# Mutating a nanobody against a Sigma-70-like protein

The target is a Sigma-70-like protein from Dinghuibacter: MHAIDLEPCVPGEIAADLDLIKRLQRKDLLAYRELIERYYSFVYMMALTLHRDETVADQYVLELFTHAWNHASGMTARGSLRSYFFKLIYAKYQRYVSMLPTIKEMV

The starting nanobody, numbered sequentially along its chain: QVQLVESGGGLVQAEGSLRLSCLVSGDVSDNVMLGWYRQAPGKQREFVARILWFGFEIYADSVRGRFTISKDNSKKTLYLQMGSLQPEDTAVYYCRLVSTEEYWGQGTQVTVSS

All structures and outcomes here are computational predictions, untested by experiment.

## 1. F56→L

Is F56→L predicted to out-bind the starting design?

No, it ties. In the binder's CDR2, F56 packs against target L29, Y32, R33 and I36, while the smaller leucine reaches only I36. The ring's broader contact seems dispensable here, and the mutation is not kept.

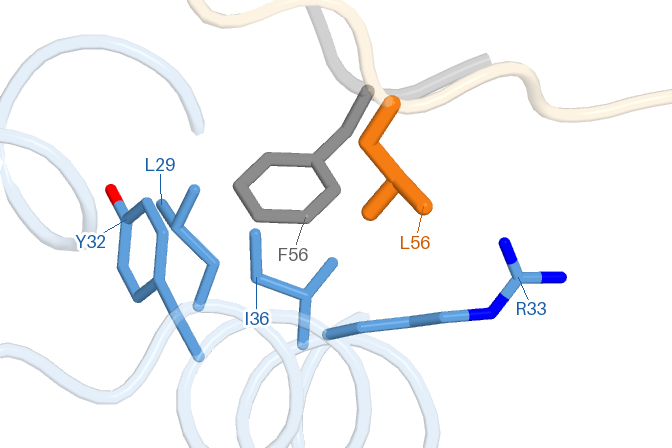
F56→L beside target L29, Y32, R33 and I36, with the old side chain gray, the new one orange and target residues blue. Each close-up shows one of several predicted models, with close polar atoms joined by dashes; the description keeps to bonds found in a majority of the models.

## 2. E102→R

Would E102→R be expected to bind better or worse than the starting design?

Far worse. E102, in CDR3, rests against target T55 and hydrogen-bonds to it. With arginine, which is longer, oppositely charged and unable to accept that bond, no reliable pose emerges.

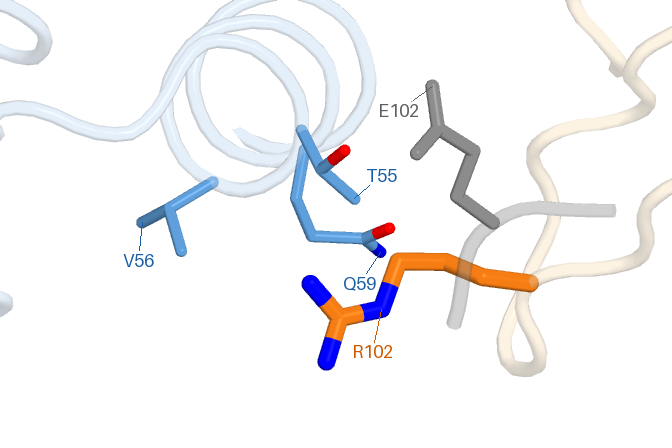
E102→R near target T55, V56 and Q59.

## 3. S99→D

Should I prioritize S99→D when choosing binders to make?

There is no particular reason to, as predicted binding is about unchanged. This CDR3 residue hydrogen-bonds to target Q59 through its backbone, which aspartate does too. Binder W53 gains packing on target L62 and F65, while binder V98 loses its contact with Q59.

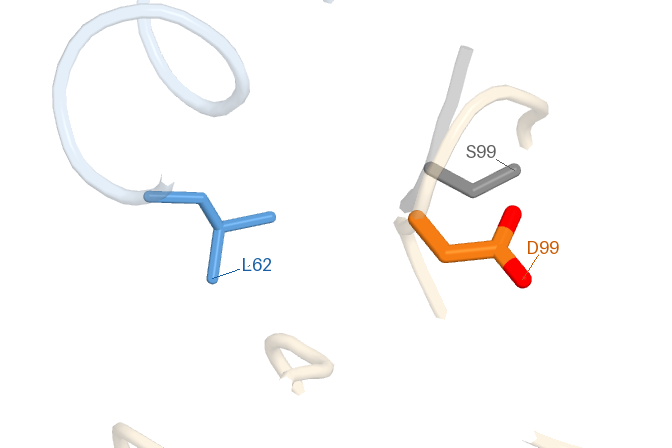
S99→D near target L62.

## 4. R50→I

True or false: R50→I is predicted to bind less tightly than the starting design.

True, by a wide margin. R50, in CDR2, hydrogen-bonds to target Y40. Isoleucine's short, nonpolar side chain cannot do so, which may be why the variant has no dependable placement.

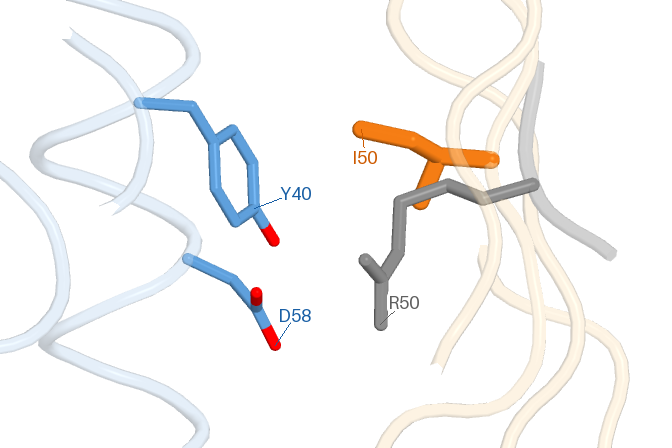
R50→I near target Y40 and D58.

## 5. R50→Y

Can R50→Y out-bind the starting design in the prediction?

No, it falls far short, without a convincing pose. Tyrosine can hydrogen-bond, so that ability alone seems insufficient to replace the binder's arginine beside target Y40. Flexible reach and positive charge probably matter too.

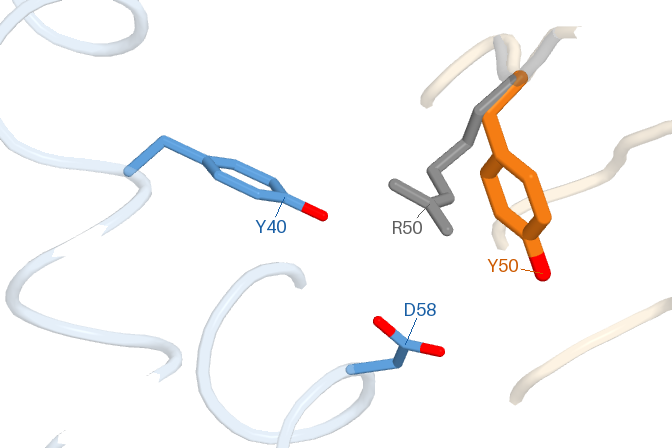
R50→Y, laid onto the earlier design's pose, near target Y40 and D58.

## 6. I58→V

Would I58→V bind better or worse than the starting design, as modelled?

Better, and it becomes the best design so far. Both side chains pack against target Y40 from CDR2. Valine is one carbon smaller and may fit more comfortably, but the contacts do not explain the gain.

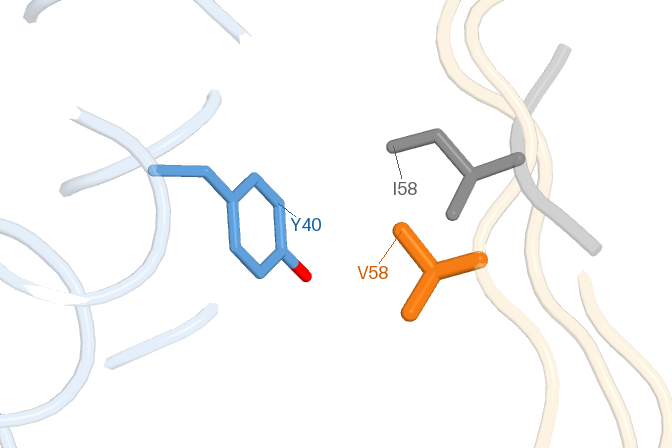
I58→V beside target Y40.

## 7. V98→H

Should I prioritize V98→H?

No, predicted binding falls steeply. V98, in CDR3, packs against target Q59, whereas the histidine variant finds no reliable pose. A larger, polar ring may not fit where the compact valine sits.

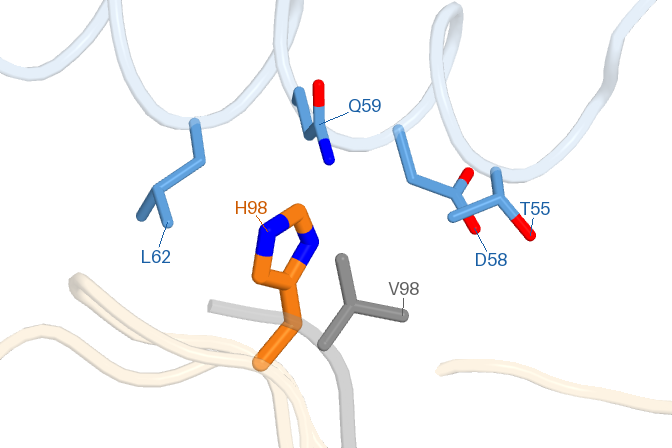
V98→H near target T55, D58, Q59 and L62.

## 8. W53→L/F54→V

True or false: W53→L/F54→V is expected to bind less tightly than the best design so far.

False; it is predicted to bind more tightly, and both CDR2 mutations are carried forward. Binder W53 only grazes target Y32, L62, T66 and W69, while leucine settles against the hydrophobic I36, L62 and F65. Binder F54 contacts target L29, Y32 and W69; valine keeps Y32 and adds packing and a backbone hydrogen bond with R33. Smaller side chains may let the loop sit closer, but neither mutation can be credited alone.

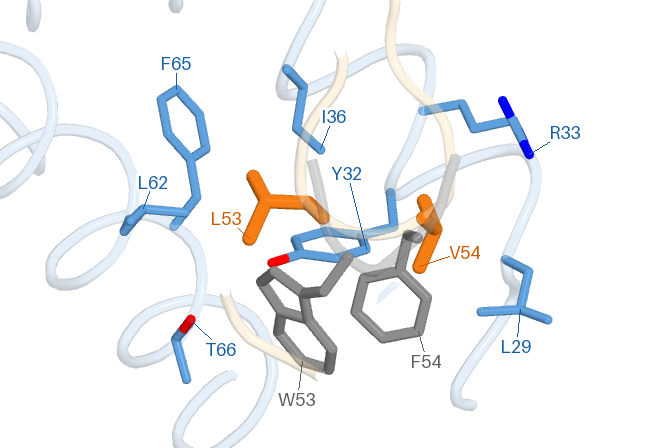
W53→L/F54→V among target Y32, R33, I36, L62 and F65.

## 9. F56→Y

Is F56→Y predicted to out-bind the best design so far?

No, it falls short. Binder F56 now lies against target I36, E37 and Y40, as does tyrosine. Binder L53 gains contact with target Y32, but binder V54 loses its backbone bond to target R33. The added hydroxyl may nudge the loop in this design, though the cause is uncertain.

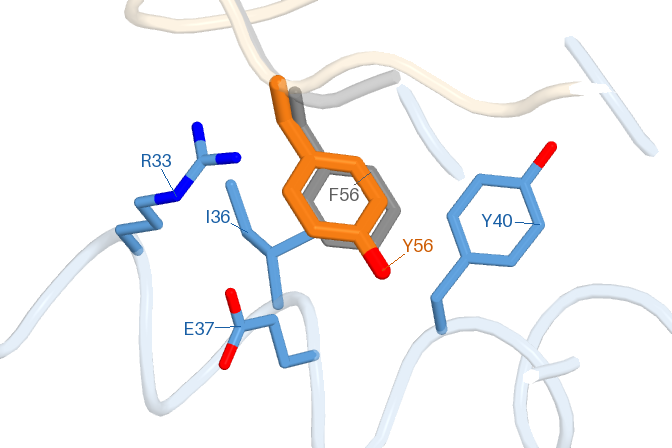
F56→Y beside target R33, I36, E37 and Y40.

## 10. E102→N

Would E102→N be expected to bind better or worse than the best design so far?

Far worse. The shorter, neutral asparagine still touches target T55 but loses the hydrogen bond. Despite some new packing elsewhere, binder N31 loses its bond to target T66, and binder L53 leaves target I36 and F65. Together with the arginine result, this suggests that glutamate's reach and charge help position the whole binder.

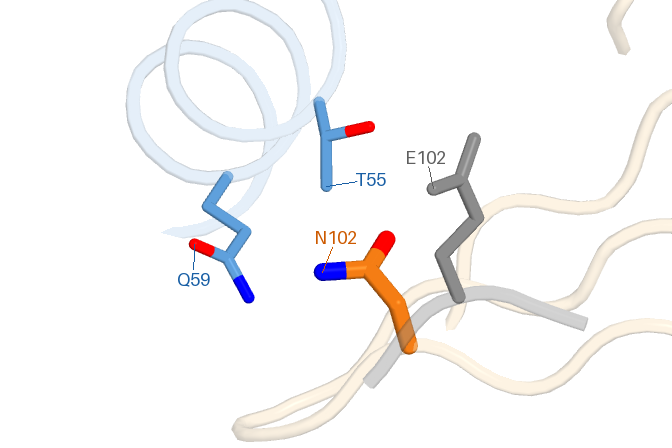
E102→N near target T55 and Q59.

## 11. S99→T

Should I prioritize S99→T?

Not especially; computed binding stays about level. Threonine preserves the backbone bond to target Q59, so its extra methyl seems immaterial. Binder V54 loses its backbone bond to target R33 without evident cost, so that bond alone is unlikely to explain variant 9.

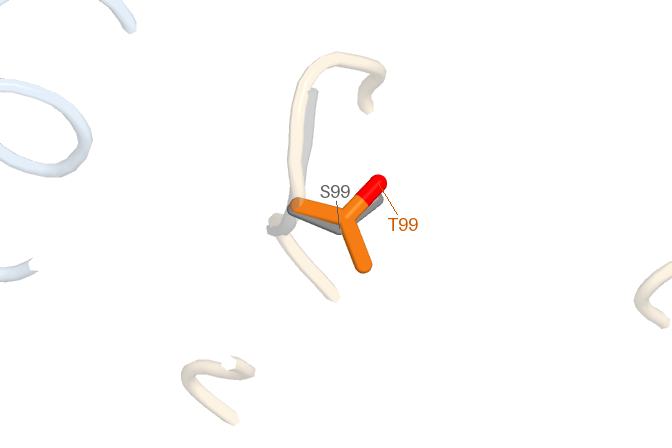
S99→T, with no target residue close enough to be drawn.

## 12. M33→Y

True or false: M33→Y is predicted to bind less tightly than the best design so far.

True, and by a lot. M33, in CDR1, packs against target D58 and L62, but tyrosine keeps only D58. The binder's N31 bond to target T66 and its L53 packing on target I36 and F65 disappear, while new contacts form with target Y32 and R33. The rigid ring probably pushes the binder out of position.

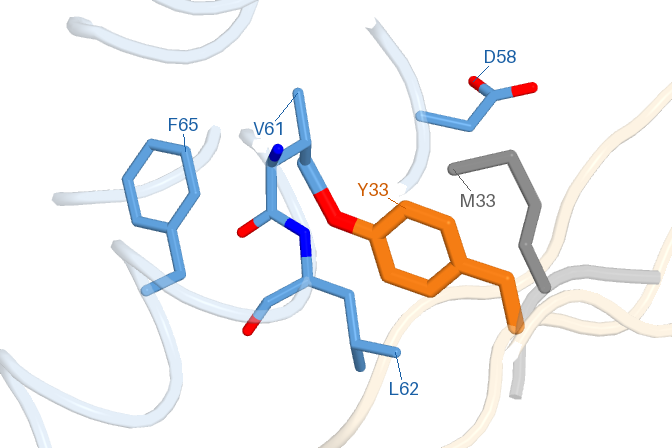
M33→Y near target D58, V61, L62 and F65.

## 13. S99→G

Can S99→G out-bind the best design so far in the prediction?

No, it ties, although binder V54 loses its contacts with target R33. Even glycine maintains the backbone bond to target Q59, suggesting that the side chain here contributes little.

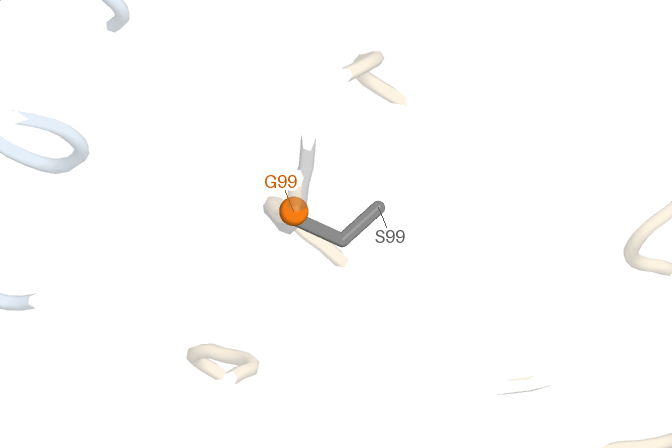
S99→G, with no target residue near enough to be shown.

## 14. R50→W/R96→G

Would R50→W/R96→G bind better or worse than the best design so far, as modelled?

Far worse, with no trustworthy pose. In the best design so far, both binder arginines form salt bridges with target D58. R50 also hydrogen-bonds to target Y40, and R96, in CDR3, to target T55. Removing both charges plausibly leaves D58 without a partner. Since replacing R50 alone is already damaging, R96's share is unknown.

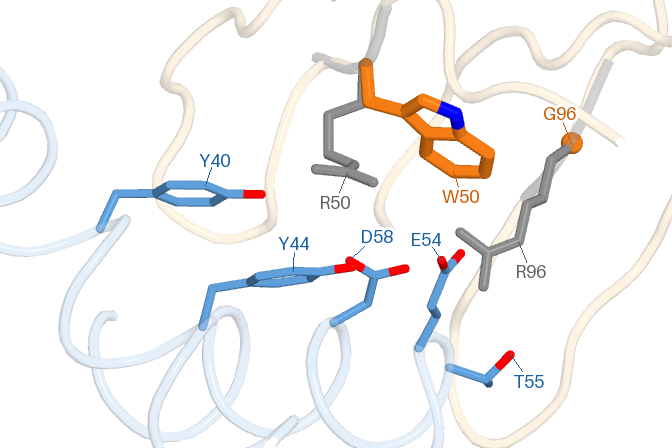
R50→W/R96→G, laid onto the earlier design's pose, near target Y40, Y44, T55 and D58.

## 15. M33→V

Should I prioritize M33→V?

Yes, predicted binding rises, and this becomes the best design so far. Valine retains the packing on target D58 and L62, and binder R50 gains contact with target Y44. A compact side chain may allow a closer approach than methionine or tyrosine does.

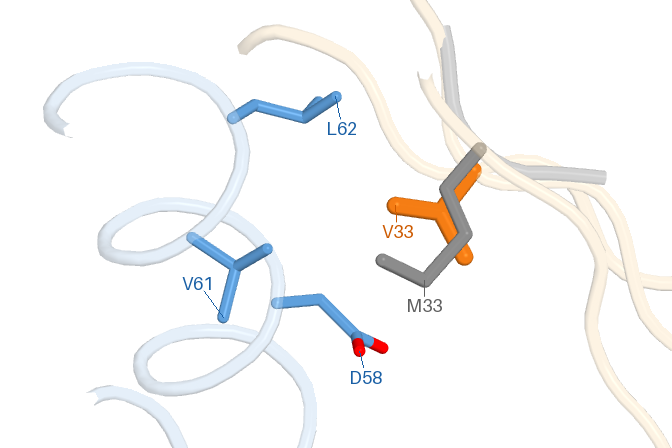
M33→V beside target D58, V61 and L62.

## 16. F56→Y

True or false: with binder V33 in place, F56→Y is expected to bind less tightly than the best design so far.

False; predicted binding is roughly equal, and phenylalanine stays. Either ring packs against target I36, E37 and Y40. Unlike in variant 9, no contact is lost elsewhere, so the hydroxyl's effect seems to depend on the rest of the binder.

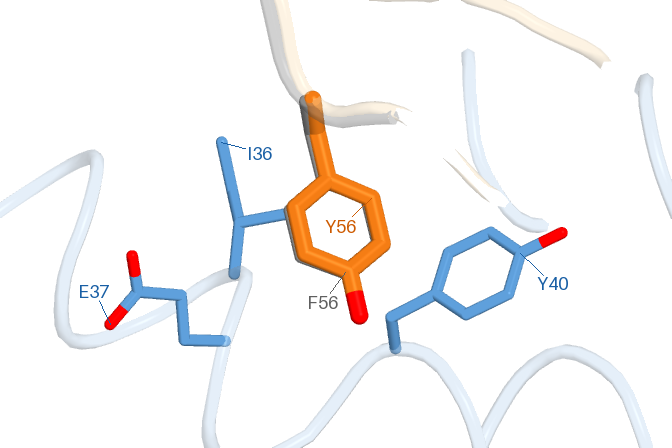
F56→Y beside target I36, E37 and Y40.

## 17. S29→P/F56→Y

Is S29→P/F56→Y predicted to out-bind the best design so far?

No, it ties. Neither serine nor proline at this CDR1 position touches the target consistently, and binder Y56 again preserves the packing on target I36, E37 and Y40. Since F56→Y alone also ties, proline appears to add nothing.

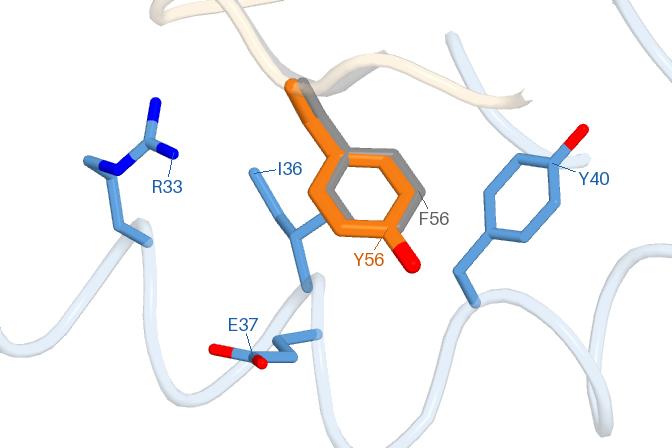
The F56→Y site of S29→P/F56→Y, beside target R33, I36, E37 and Y40.

## 18. V33→W

Would V33→W be expected to bind better or worse than the best design so far?

Far worse. Binder V33 fits against target D58 and L62, but with tryptophan no credible pose is found. As with tyrosine, an aromatic ring is probably too bulky for this space.

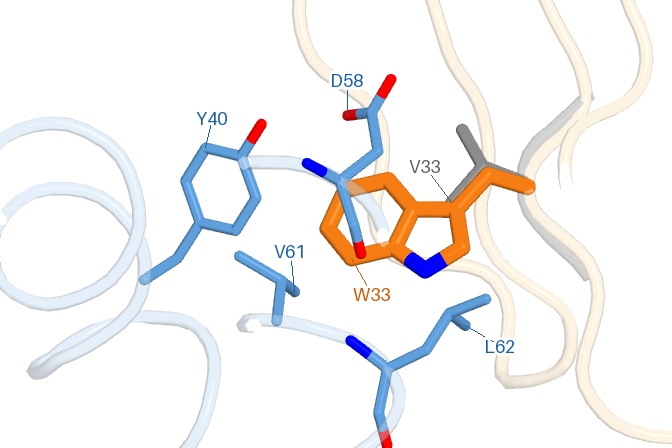
V33→W, laid onto the earlier design's pose, near target Y40, D58, V61 and L62.

## What this target wants from a binder

The best design overall is variant 15, carrying M33→V/W53→L/F54→V/I58→V. It is predicted to bind far better than the start, with a confidently modelled interface.

Its sequence is: QVQLVESGGGLVQAEGSLRLSCLVSGDVSDNVVLGWYRQAPGKQREFVARILLVGFEVYADSVRGRFTISKDNSKKTLYLQMGSLQPEDTAVYYCRLVSTEEYWGQGTQVTVSS

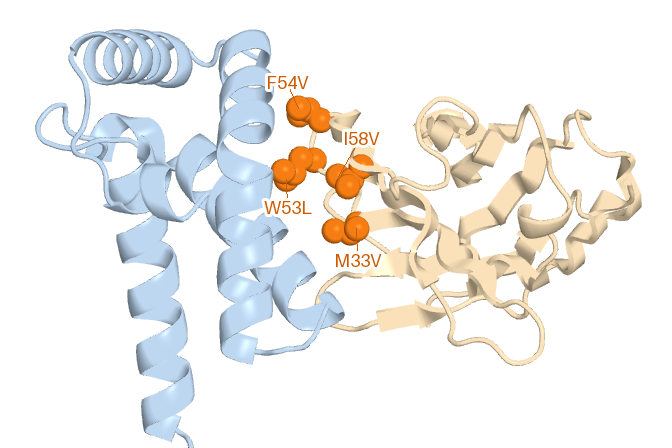
The final complex, with the target pale blue, the binder pale orange and side chains that differ from the start as orange spheres.

The predictions favor a charged, polar anchor on this helical surface. Binder R50 and R96 pair with target D58, R50 also hydrogen-bonds to target Y40 and Y44, and binder R96 and E102 bond to target T55. Binder N31 and framework residue Y37, neither of them mutated here, add bonds to target T66 and E54, respectively.

Around this anchor, they favor modest aliphatic side chains: binder V33 against target D58 and L62, V58 against target Y40, and V98 against target T55, D58 and Q59. Binder L53 and V54, tested only together, cover target Y32, R33, I36, L62 and F65, while binder L52 meets target Y40 and V61.

Binder positions 99 and 100 hold target Q59 through the backbone, and 99 accepts every side chain tried. Position 56 gains nothing from leucine or tyrosine. The predictions argue against aromatic bulk at binder position 33, histidine at 98, and replacing R50 or E102.